# Side-chain replacements in an antibody against a muconolactone isomerase domain

A surface that mixes hydrophobic side chains, exposed backbone and charges of both signs poses an awkward chemical problem: a binder must cover the nonpolar parts without depriving polar groups of partners. One such surface, built from helices, strands and loops, lies on a muconolactone isomerase domain-containing protein from Pseudomonadota.

Target sequence: MKVFAIASPTASLTPQAIESHMPAEVHDTVRMYLSGKVDQFWFQEKAGPIFLMDVPSLEDAKATLDALPLVADGLMSYELRPVVPLMPLARLIPAK

Starting antibody Fv: VH: EVQLVESGGGLVQPGGSLRLSCAASGFILYNIRLHWVRQAPGKGLEWVGLIAPAVGIIIYDPKFQDRATISADNSKNTAYLQMNSLRAEDTAVYYCARASVGMLDYWGQGTLVTVSS VL: DIQMTQSPSSLSASVGDRVTITCRASRDISKDFNWYQQKPGKAPKVLIYYANNLKEGVPSRFSGSGSGTDYTLTISSLQPEDFATYYCLQLFETPWTFGQGTKVEIK

Predicted starting complex, target first:
Amino acid sequence: MKVFAIASPTASLTPQAIESHMPAEVHDTVRMYLSGKVDQFWFQEKAGPIFLMDVPSLEDAKATLDALPLVADGLMSYELRPVVPLMPLARLIPAK
Amino acid sequence: EVQLVESGGGLVQPGGSLRLSCAASGFILYNIRLHWVRQAPGKGLEWVGLIAPAVGIIIYDPKFQDRATISADNSKNTAYLQMNSLRAEDTAVYYCARASVGMLDYWGQGTLVTVSS
Amino acid sequence: DIQMTQSPSSLSASVGDRVTITCRASRDISKDFNWYQQKPGKAPKVLIYYANNLKEGVPSRFSGSGSGTDYTLTISSLQPEDFATYYCLQLFETPWTFGQGTKVEIK
């Protein structure tokens, strides 16, 4: 299933916490991408990543994100929005 | 409909070079993570490396780092594995595979490289 | 590097038998773990991903379990088409590493 994961910092996030977590956070983010659990990612200025995830379930998406260093230490949270393709476009294309 | 087809295998002498191709169809190579895996005759699977074209990441198993080059030509929807300084122990079937959903979900049928005098 | 120790190296079994294959990782891999089946002359195919999720189209007699460092593939009732070599894979960190394989043979 496709899931958008939208980061928000918590009140506990500080510049020092970002710097200390960033090596492991980057490493873990790259691992998710290389295995295909994350198909695309972007950065929200001042808010953190947006991931387009491809995972078996919302439970698996949450478990994957909960293992990220910033989430594990209560410094970041993710909103999960499962998605499907916008209306089957084939209905709009005449047969023949 | 998703398909990967390896080619470019064959007989090569020790110290020689080969470039293997992995042609993709049914998806756009630029958007995926593509892995190379090899298997010597009668032996197990061995991960060689990967390419993630959209983010410019290429990673190798360290034992291939100095003599392997992975690349992609997005206009041909094709990935490549260049192997140099080949040895007898490099004799193997070479597979390319797509990573998706935390697995290698599609594999090519492989191409055989034989390194022999 | 993470080593994957797969056991047994081979086994003989009869149709209908329950078969169990194990993999141990040298470190916690957080269920970033697959099982693959390979038949002679064919590419591997994934059976189980994220340790316990059955790939679409794979028969329900296959199941996976485990967490941390210890993982298990179970075939509840072995069928003739299940005689193959089985591999585990960790994809927690690069280089990705396979177990050495388990050949399941007819008794």
């Amino acid at each position: 299933m496709k899931v958008f994961a939208i980061a928000s910092p918590t009140a506990s996030l500080t510049p020092q916490a970002i710097e200390s977590h960033m090596p492991a956070e980057v490493h873990d983010t790259v691992r998710m991408y290389l295995s295909g659990k994350v198909d695309q990612f972007w950065f929200q200025e001042k808010a953190g990543p947006i991931f387009l995830m491809d995972v078996p379930s919302l439970e698996d998406a949450k478990a994957t994100l909960d293992a990220l260093p910033l989430v594990a230490d209560g410094l970041m949270s993710y909103e999960l929005r499962p998605v499907v393709p916008l209306m089957p476009l084939a209905r709009l294309i005449p047969a023949k | 409909e998703v398909q990967l087809v390896e080619s470019g295998g064959g007989l090569v002498q020790p110290g020689g070079s080969l470039r293997l191709s992995c042609a993709a169809s049914g998806f756009i190579l630029y958007n995926i993570r593509l892995h190379w895996v090899r298997q010597a005759p009668g032996k197990g699977l061995e991960w060689v490396g990967l390419i993630a074209p959209a983010v410019g990441i290429i990673i190798y198993d360290p034992k291939f780092q100095d003599r392997a080059t992975i690349s992609a030509d997005n206009s041909k929807n094709t990935a490549y594995l260049q192997m140099n300084s080949l040895r007898a122990e490099d004799t193997a079937v070479y597979y390319c595979a797509r990573a998706s959903v935390g697995m290698l979900d599609y594999w090519g049928q492989g191409t055989l490289v034989t390194v022999s005098s | 590097d993470i080593q994957m120790t797969q056991s047994p190296s081979s086994l003989s079994a009869s149709v209908g038998d329950r078969v169990t294959i194990t993999c141990r990782a040298s470190r916690d891999i957080s269920k970033d773990f697959n099982w693959y089946q390979q038949k002679p002359g064919k590419a591997p195919k994934v059976l189980i991903y994220y340790a316990n999720n059955l790939k679409e189209g794979v028969p329900s007699r296959f199941s996976g379990s485990g967490s941390g460092t210890d993982y298990t593939l179970t075939i509840s009732s072995l069928q003739p088409e299940d005689f193959a070599t089985y591999y585990c894979l960790q994809l927690f960190e690069t280089p990705w590493t396979f177990g050495q394989g388990t050949k399941v043979e007819i008794k």

Residues are numbered sequentially along each chain, and those labelled heavy or light belong to the antibody. Every structure, and every verdict on binding, came from computation rather than measurement. Each mutant was made from, and compared with, the best design so far.

## Light F to W at position 92

Light F92, in CDR-L3, lay against target R31 and hydrogen-bonded to it through the backbone. Its replacement by W was predicted to strengthen binding and was kept. Light W92 made the same contacts, so the gain may reflect a broader ring covering more of the arginine.

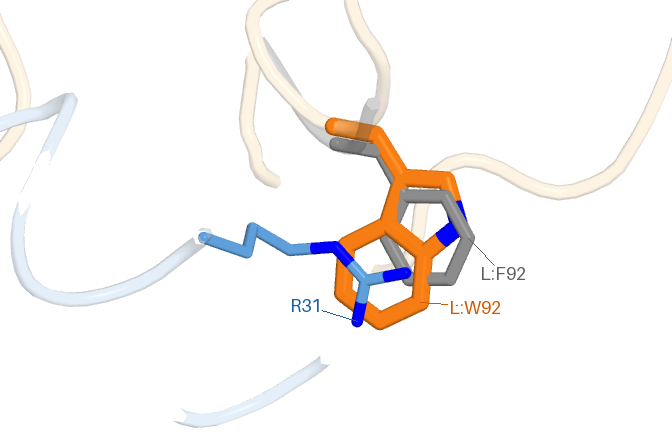
Light F to W at position 92 beside target R31, with the old side chain gray, the new one orange and the target blue. Each close-up shows one of several predicted models, with close polar atoms joined by dashes; the discussion ignores those that don't recur across predictions.

## Heavy I to T at position 57

Heavy I57, in CDR-H2, rested on target V30. With T in its place, the mutant underperformed in silico and was dropped. The smaller, more polar threonine held no lasting contact, and light Y50 left target D60. A new hydrogen bond from heavy S100 to target D54 apparently did not make up for the lost hydrophobic packing.

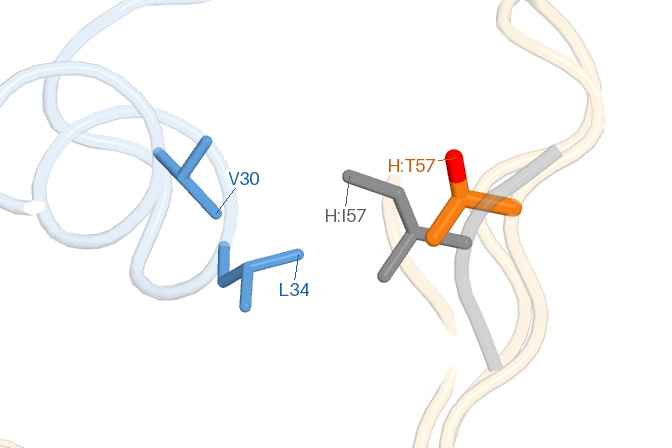
Heavy I to T at position 57, with target V30 and L34.

## Heavy V to L at position 55

Heavy V55, also in CDR-H2, met the rings of target Y33 and F41. Changing it to L left the score essentially level, so valine stayed. Leucine reached both rings, suggesting room for a larger aliphatic group, although heavy R33 lost its hydrogen bond to the backbone of target V38.

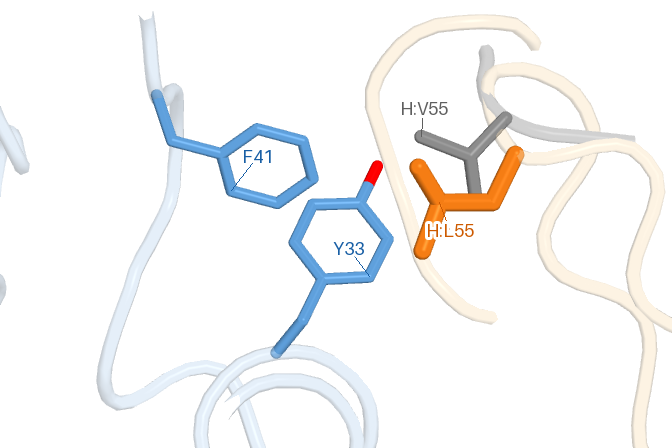
Heavy V to L at position 55, with target Y33 and F41.

## Heavy L to N at position 50 and I to L at position 57

Heavy L50 touched target L34, and heavy I57 touched target V30. Replacing them with N and L, respectively, was expected neither to help nor to hurt, and the pair was not adopted. Heavy N50 only grazed target L34, but heavy L57 spanned target V30 and L34, and heavy I59 also reached that leucine. These and other new contacts may have offset the loss.

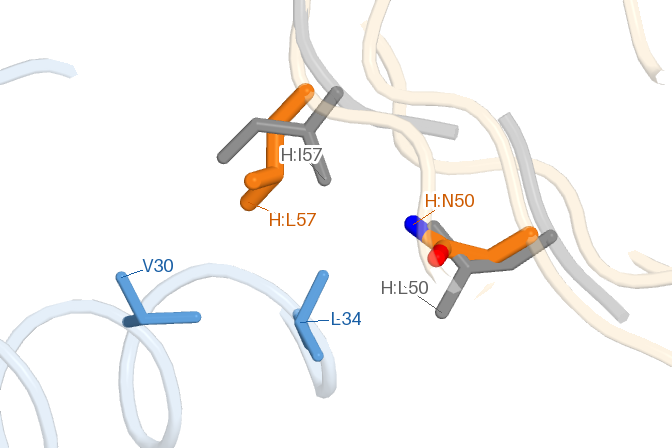
Heavy L to N at position 50 and I to L at position 57, with target V30 and L34.

## Heavy I to E at position 57

Glutamate was next put in place of heavy I57, the neighbor of target V30. This mutant was inferior by the score and was set aside. Heavy E57 found no stable partner, although heavy I59 gained contact with target L34. Like threonine, a carboxylate probably suited this hydrophobic patch poorly.

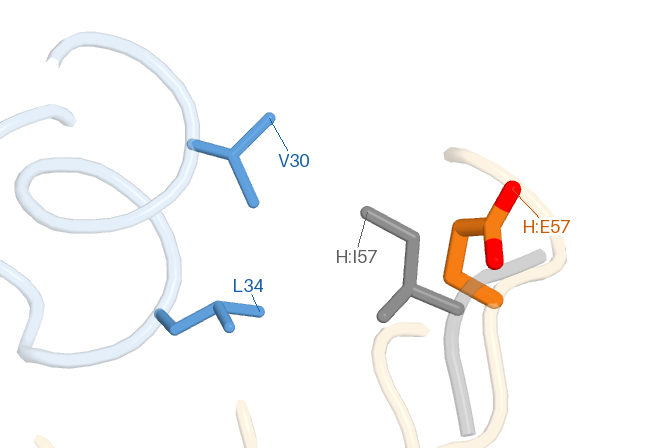
Heavy I to E at position 57, with target V30 and L34.

## Heavy I to T at position 28

Heavy I28, in CDR-H1, had no persistent contact with the target. A change to T made no appreciable difference to predicted binding and was not retained. Threonine also stayed clear of the target, which probably explains why a replacement that mattered at heavy position 57 was neutral here.

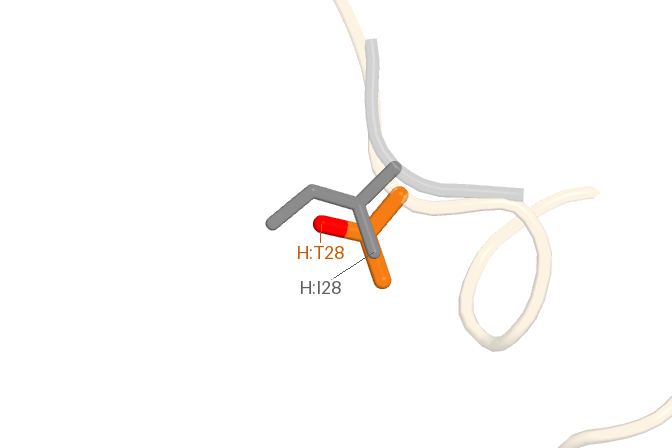
Heavy I to T at position 28, with no target residue close enough to draw.

## Heavy A to S at position 99 and S to D at position 100

In CDR-H3, heavy A99 sat against target S35, while heavy S100 skimmed target S35, G36 and D54. The mutant with S99 and D100 performed about equally in silico and was not pursued. Heavy S99 added a hydrogen bond to the backbone of target L34, but heavy D100 brought negative charge near target D39 and D54. Heavy R33 and H35 also lost bonds to the target backbone, so gains and losses may have cancelled.

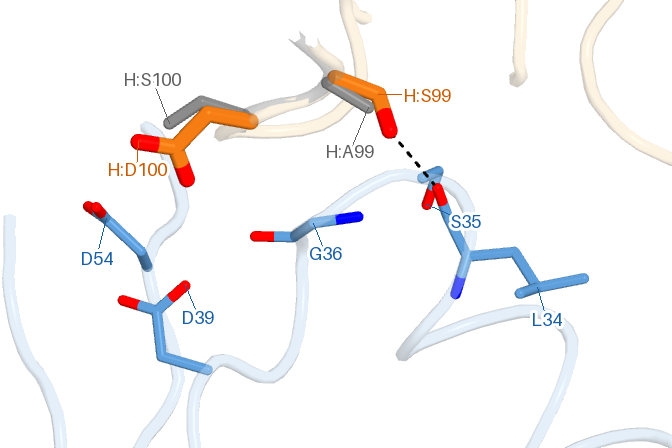
Heavy A to S at position 99 and S to D at position 100, with target L34, S35, G36, D39 and D54.

## Heavy L to E at position 104

Heavy L104, in CDR-H3, made no regular contact with the target. With E there, the antibody was more likely to bind, by the model, and this became the best design so far.

Heavy E104 only brushed target D54, a like charge, so direct contact did not explain the gain. Heavy V101, however, acquired a backbone-to-backbone hydrogen bond with target S35 and settled against S35 and K37. Meanwhile, heavy R33 and H35 lost their bonds to the backbone of target V38 and L34, respectively, and heavy A99 left target S35. The replacement may have acted by reseating the loop.

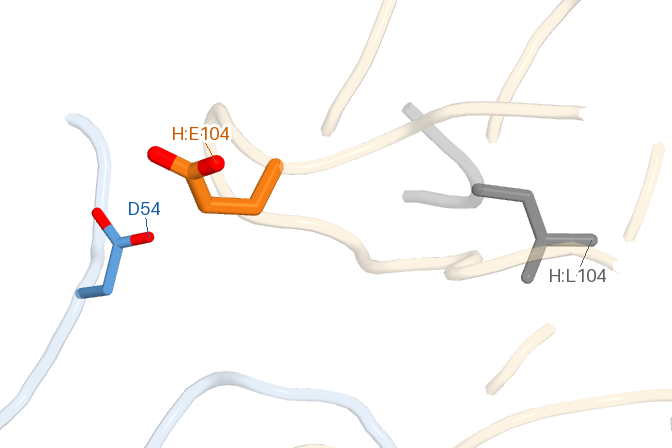
Heavy L to E at position 104 near target D54, with the old binder laid onto the new pose.

## Light D to P at position 32

Light D32, in CDR-L1, formed a salt bridge with target K37. Proline at this position was predicted to weaken binding greatly and was rejected. It scarcely reached the lysine, and light W92 lost its backbone hydrogen bond to target R31. Removing the charge was a likely cause, perhaps compounded by proline's constraint on the loop.

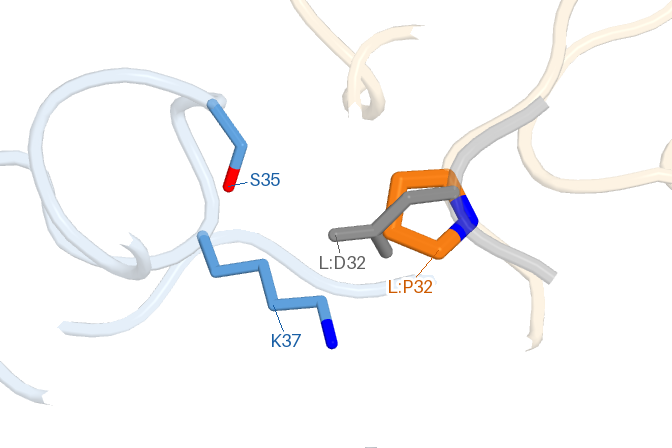
Light D to P at position 32, with target S35 and K37.

## Heavy G to N at position 102 and light L to A at position 91

Heavy G102, in CDR-H3, by now made only glancing contact with target D54, as did light L91, in CDR-L3, with target S35. The mutant carrying heavy N102 and light A91 was superior by the score, and both replacements were carried forward.

Heavy N102 lay against target D54 and hydrogen-bonded to it and to the backbone of target G36. Light A91 remained marginal to the interface. A neutral amide is a plausible partner for both carboxylate and backbone, but neither replacement was tested alone, so the credit could not be divided.

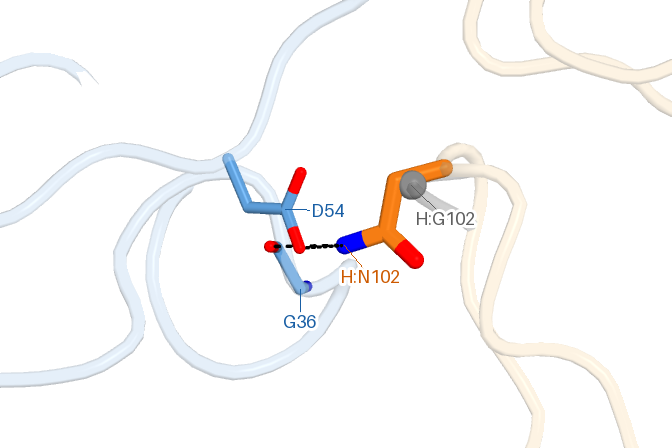
Heavy G to N at position 102, with target G36 and D54.

## Light W to H at position 96

Light W96, in CDR-L3, covered target S35. Exchanging it for H was expected to hurt badly, and tryptophan remained. Histidine made only faint contact with target L34. Despite some new packing elsewhere, heavy V101 and N102 lost their hydrogen bonds to the backbone of target S35 and G36. The large indole may therefore have supported the neighboring heavy loop as well.

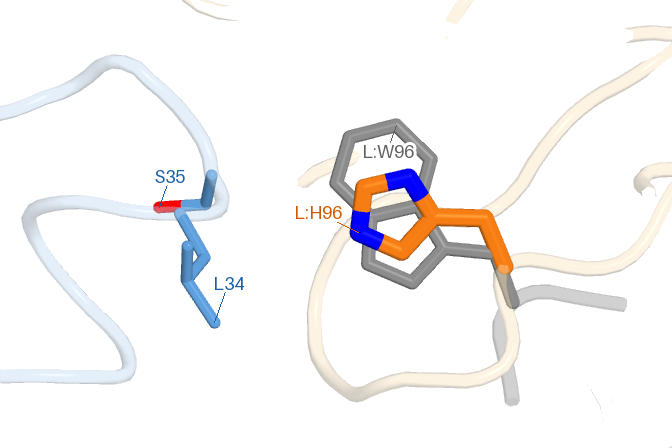
Light W to H at position 96, with target L34 and S35.

## Heavy N to Q at position 31

Heavy N31, in CDR-H1, lay at the fringe of target Y33 and D39. Lengthening it to Q left the mutant about as likely to bind, by the model, and the change was not kept. Glutamine was just as peripheral, its extra methylene apparently bringing no partner within useful reach.

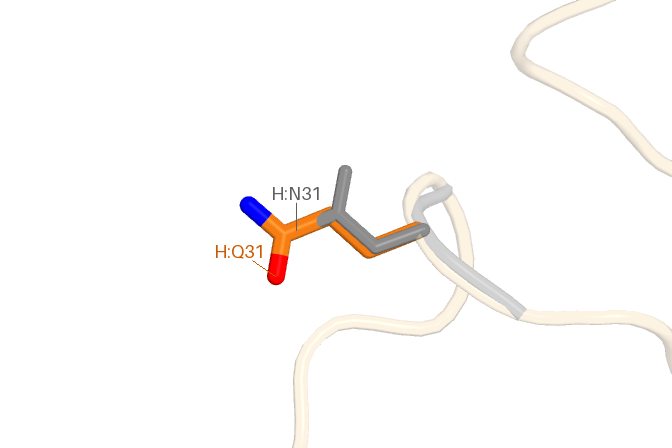
Heavy N to Q at position 31, with no target residue close enough to draw.

## Heavy V to T at position 55 and light D to S at position 32

Heavy V55 contacted target Y33 and F41, and light D32 paired with target K37. Changing them to T and S, respectively, was predicted to weaken binding, so both were discarded.

Heavy T55 still met both rings, while heavy I57 shifted from target V30 to Y33 and L34. Light S32 offered the lysine a hydrogen bond instead of a salt bridge and, as with proline, light W92 lost its bond to target R31. The missing charge was a reasonable suspect, though threonine's polarity could also have contributed.

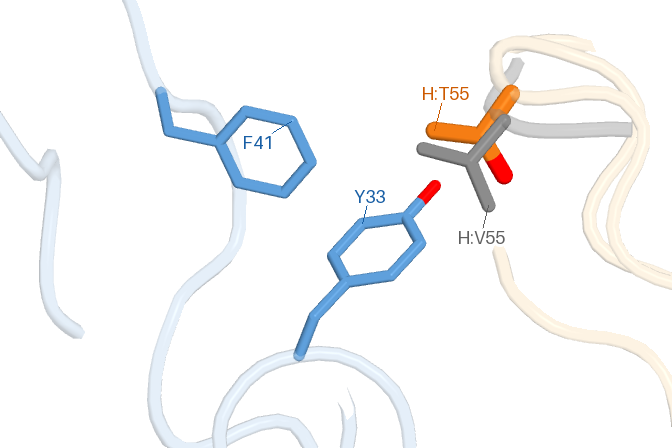
Heavy V to T at position 55, with target Y33 and F41.

## Light N to R at position 53

Light N53, in CDR-L2, leaned on target P56. The R mutant underperformed by a wide margin in silico and was abandoned. Arginine kept that contact and even formed a salt bridge with target D60, but heavy N102 lost its hydrogen bond to target D54, and light W96 left target S35. The long side chain may have won its ion pair by displacing the center of the interface.

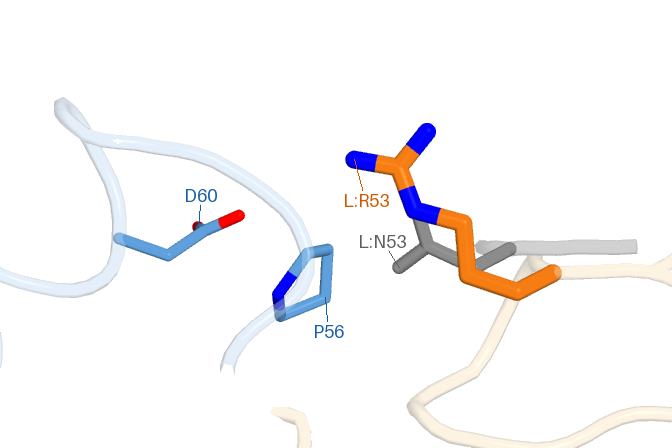
Light N to R at position 53, with target P56 and D60.

## Heavy I to M at position 57

Heavy I57, still against target V30, was replaced by M. Predicted binding was practically unchanged, and isoleucine was retained. Methionine preserved the contact, as leucine had and threonine and glutamate had not, suggesting that hydrophobic bulk mattered more than exact shape.

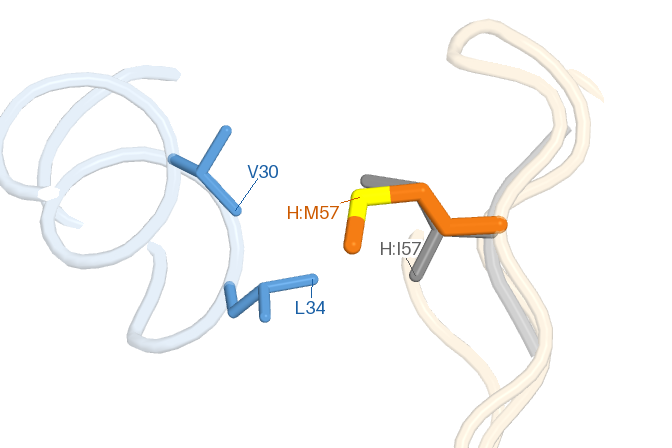
Heavy I to M at position 57, with target V30 and L34.

## Light W to E at position 96

Light W96, the ring over target S35, was changed to E. The mutant was far inferior by the score and went no further. The model could not place it reliably on the target, so no contacts could be read. Together with the histidine result, this suggested a need for a large, mostly nonpolar side chain.

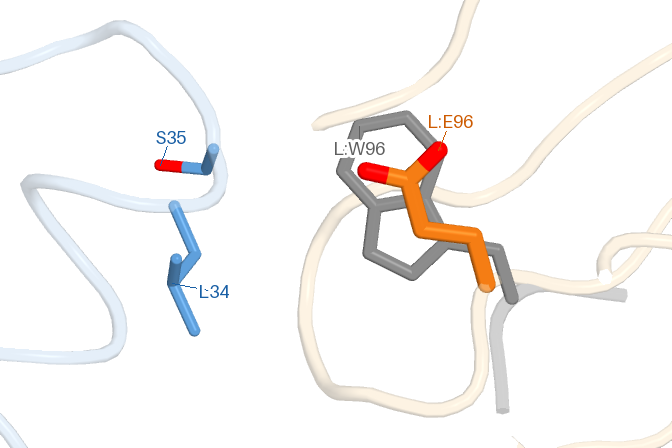
Light W to E at position 96, with target L34 and S35.

## Heavy R to H at position 33

Heavy R33, in CDR-H1, formed a salt bridge with target D39, hydrogen-bonded to the backbone of target Y33 and lay along Y33 and L34. With H instead, the antibody was much less likely to bind, by the model, so arginine stayed.

Histidine preserved the hydrogen bond and the packing but not the salt bridge. Heavy I57 and light W96 also lost hold of target V30 and S35. Being shorter and mostly uncharged, histidine probably could not anchor the antibody to the aspartate.

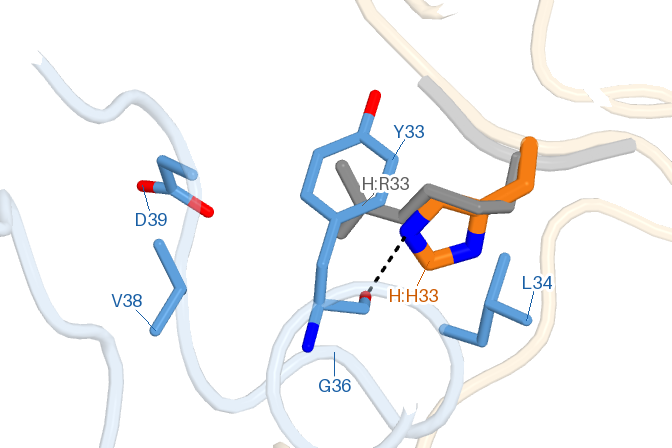
Heavy R to H at position 33, with target Y33, L34, G36, V38 and D39.

## Heavy R to S at position 33

Heavy R33, with its contacts to target Y33, L34 and D39, was shortened to S. This was expected to hurt severely and was not accepted. No trustworthy binding arrangement emerged. Like histidine, serine lacks arginine's reach and dependable charge, which probably explained both results.

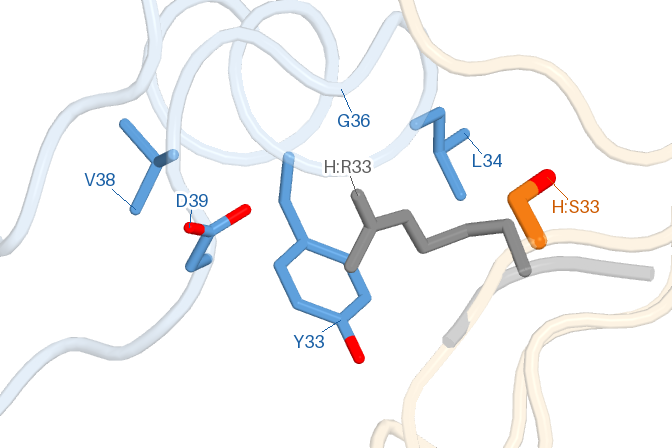
Heavy R to S at position 33, with target Y33, L34, G36, V38 and D39.

## The resulting design and what the site favors

The best design overall carried heavy G to N at position 102 and L to E at position 104, with light L to A at position 91 and F to W at position 92. It far outperformed the starting antibody in silico, and its interface was predicted with confidence.

Final sequence: VH: EVQLVESGGGLVQPGGSLRLSCAASGFILYNIRLHWVRQAPGKGLEWVGLIAPAVGIIIYDPKFQDRATISADNSKNTAYLQMNSLRAEDTAVYYCARASVNMEDYWGQGTLVTVSS VL: DIQMTQSPSSLSASVGDRVTITCRASRDISKDFNWYQQKPGKAPKVLIYYANNLKEGVPSRFSGSGSGTDYTLTISSLQPEDFATYYCLQAWETPWTFGQGTKVEIK

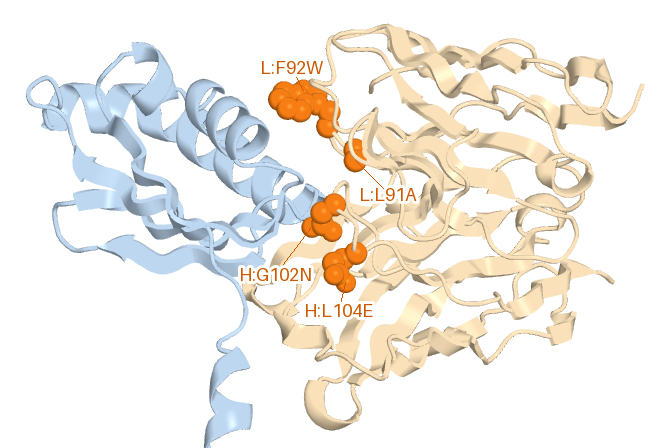
The final complex, with the target pale blue, the binder pale orange and side chains that differ from the start as orange spheres.

The predictions favor a long, positive side chain at heavy position 33 for target D39, a carboxylate at light position 32 for target K37, and tryptophans at light positions 92 and 96 against target R31 and S35. They also favor hydrophobic bulk at heavy position 57 for target V30, alongside heavy L50 on target L34 and heavy V55 or L55 on target Y33 and F41.

Around the target's central loop, the preferred arrangement has the heavy V101 backbone bonded to target S35 and heavy N102 bridging target G36 and D54, accompanied by light A91 and heavy E104, whose benefit appears indirect. At the edge, light Y50 and N53 rest on target P56, while light K31 pairs with target D60.

The predictions argue against giving up the salt bridges to target D39 and K37, shrinking light W96, or placing polar groups at heavy position 57. They also disfavor arginine at light position 53, where an added salt bridge came with the loss of central contacts.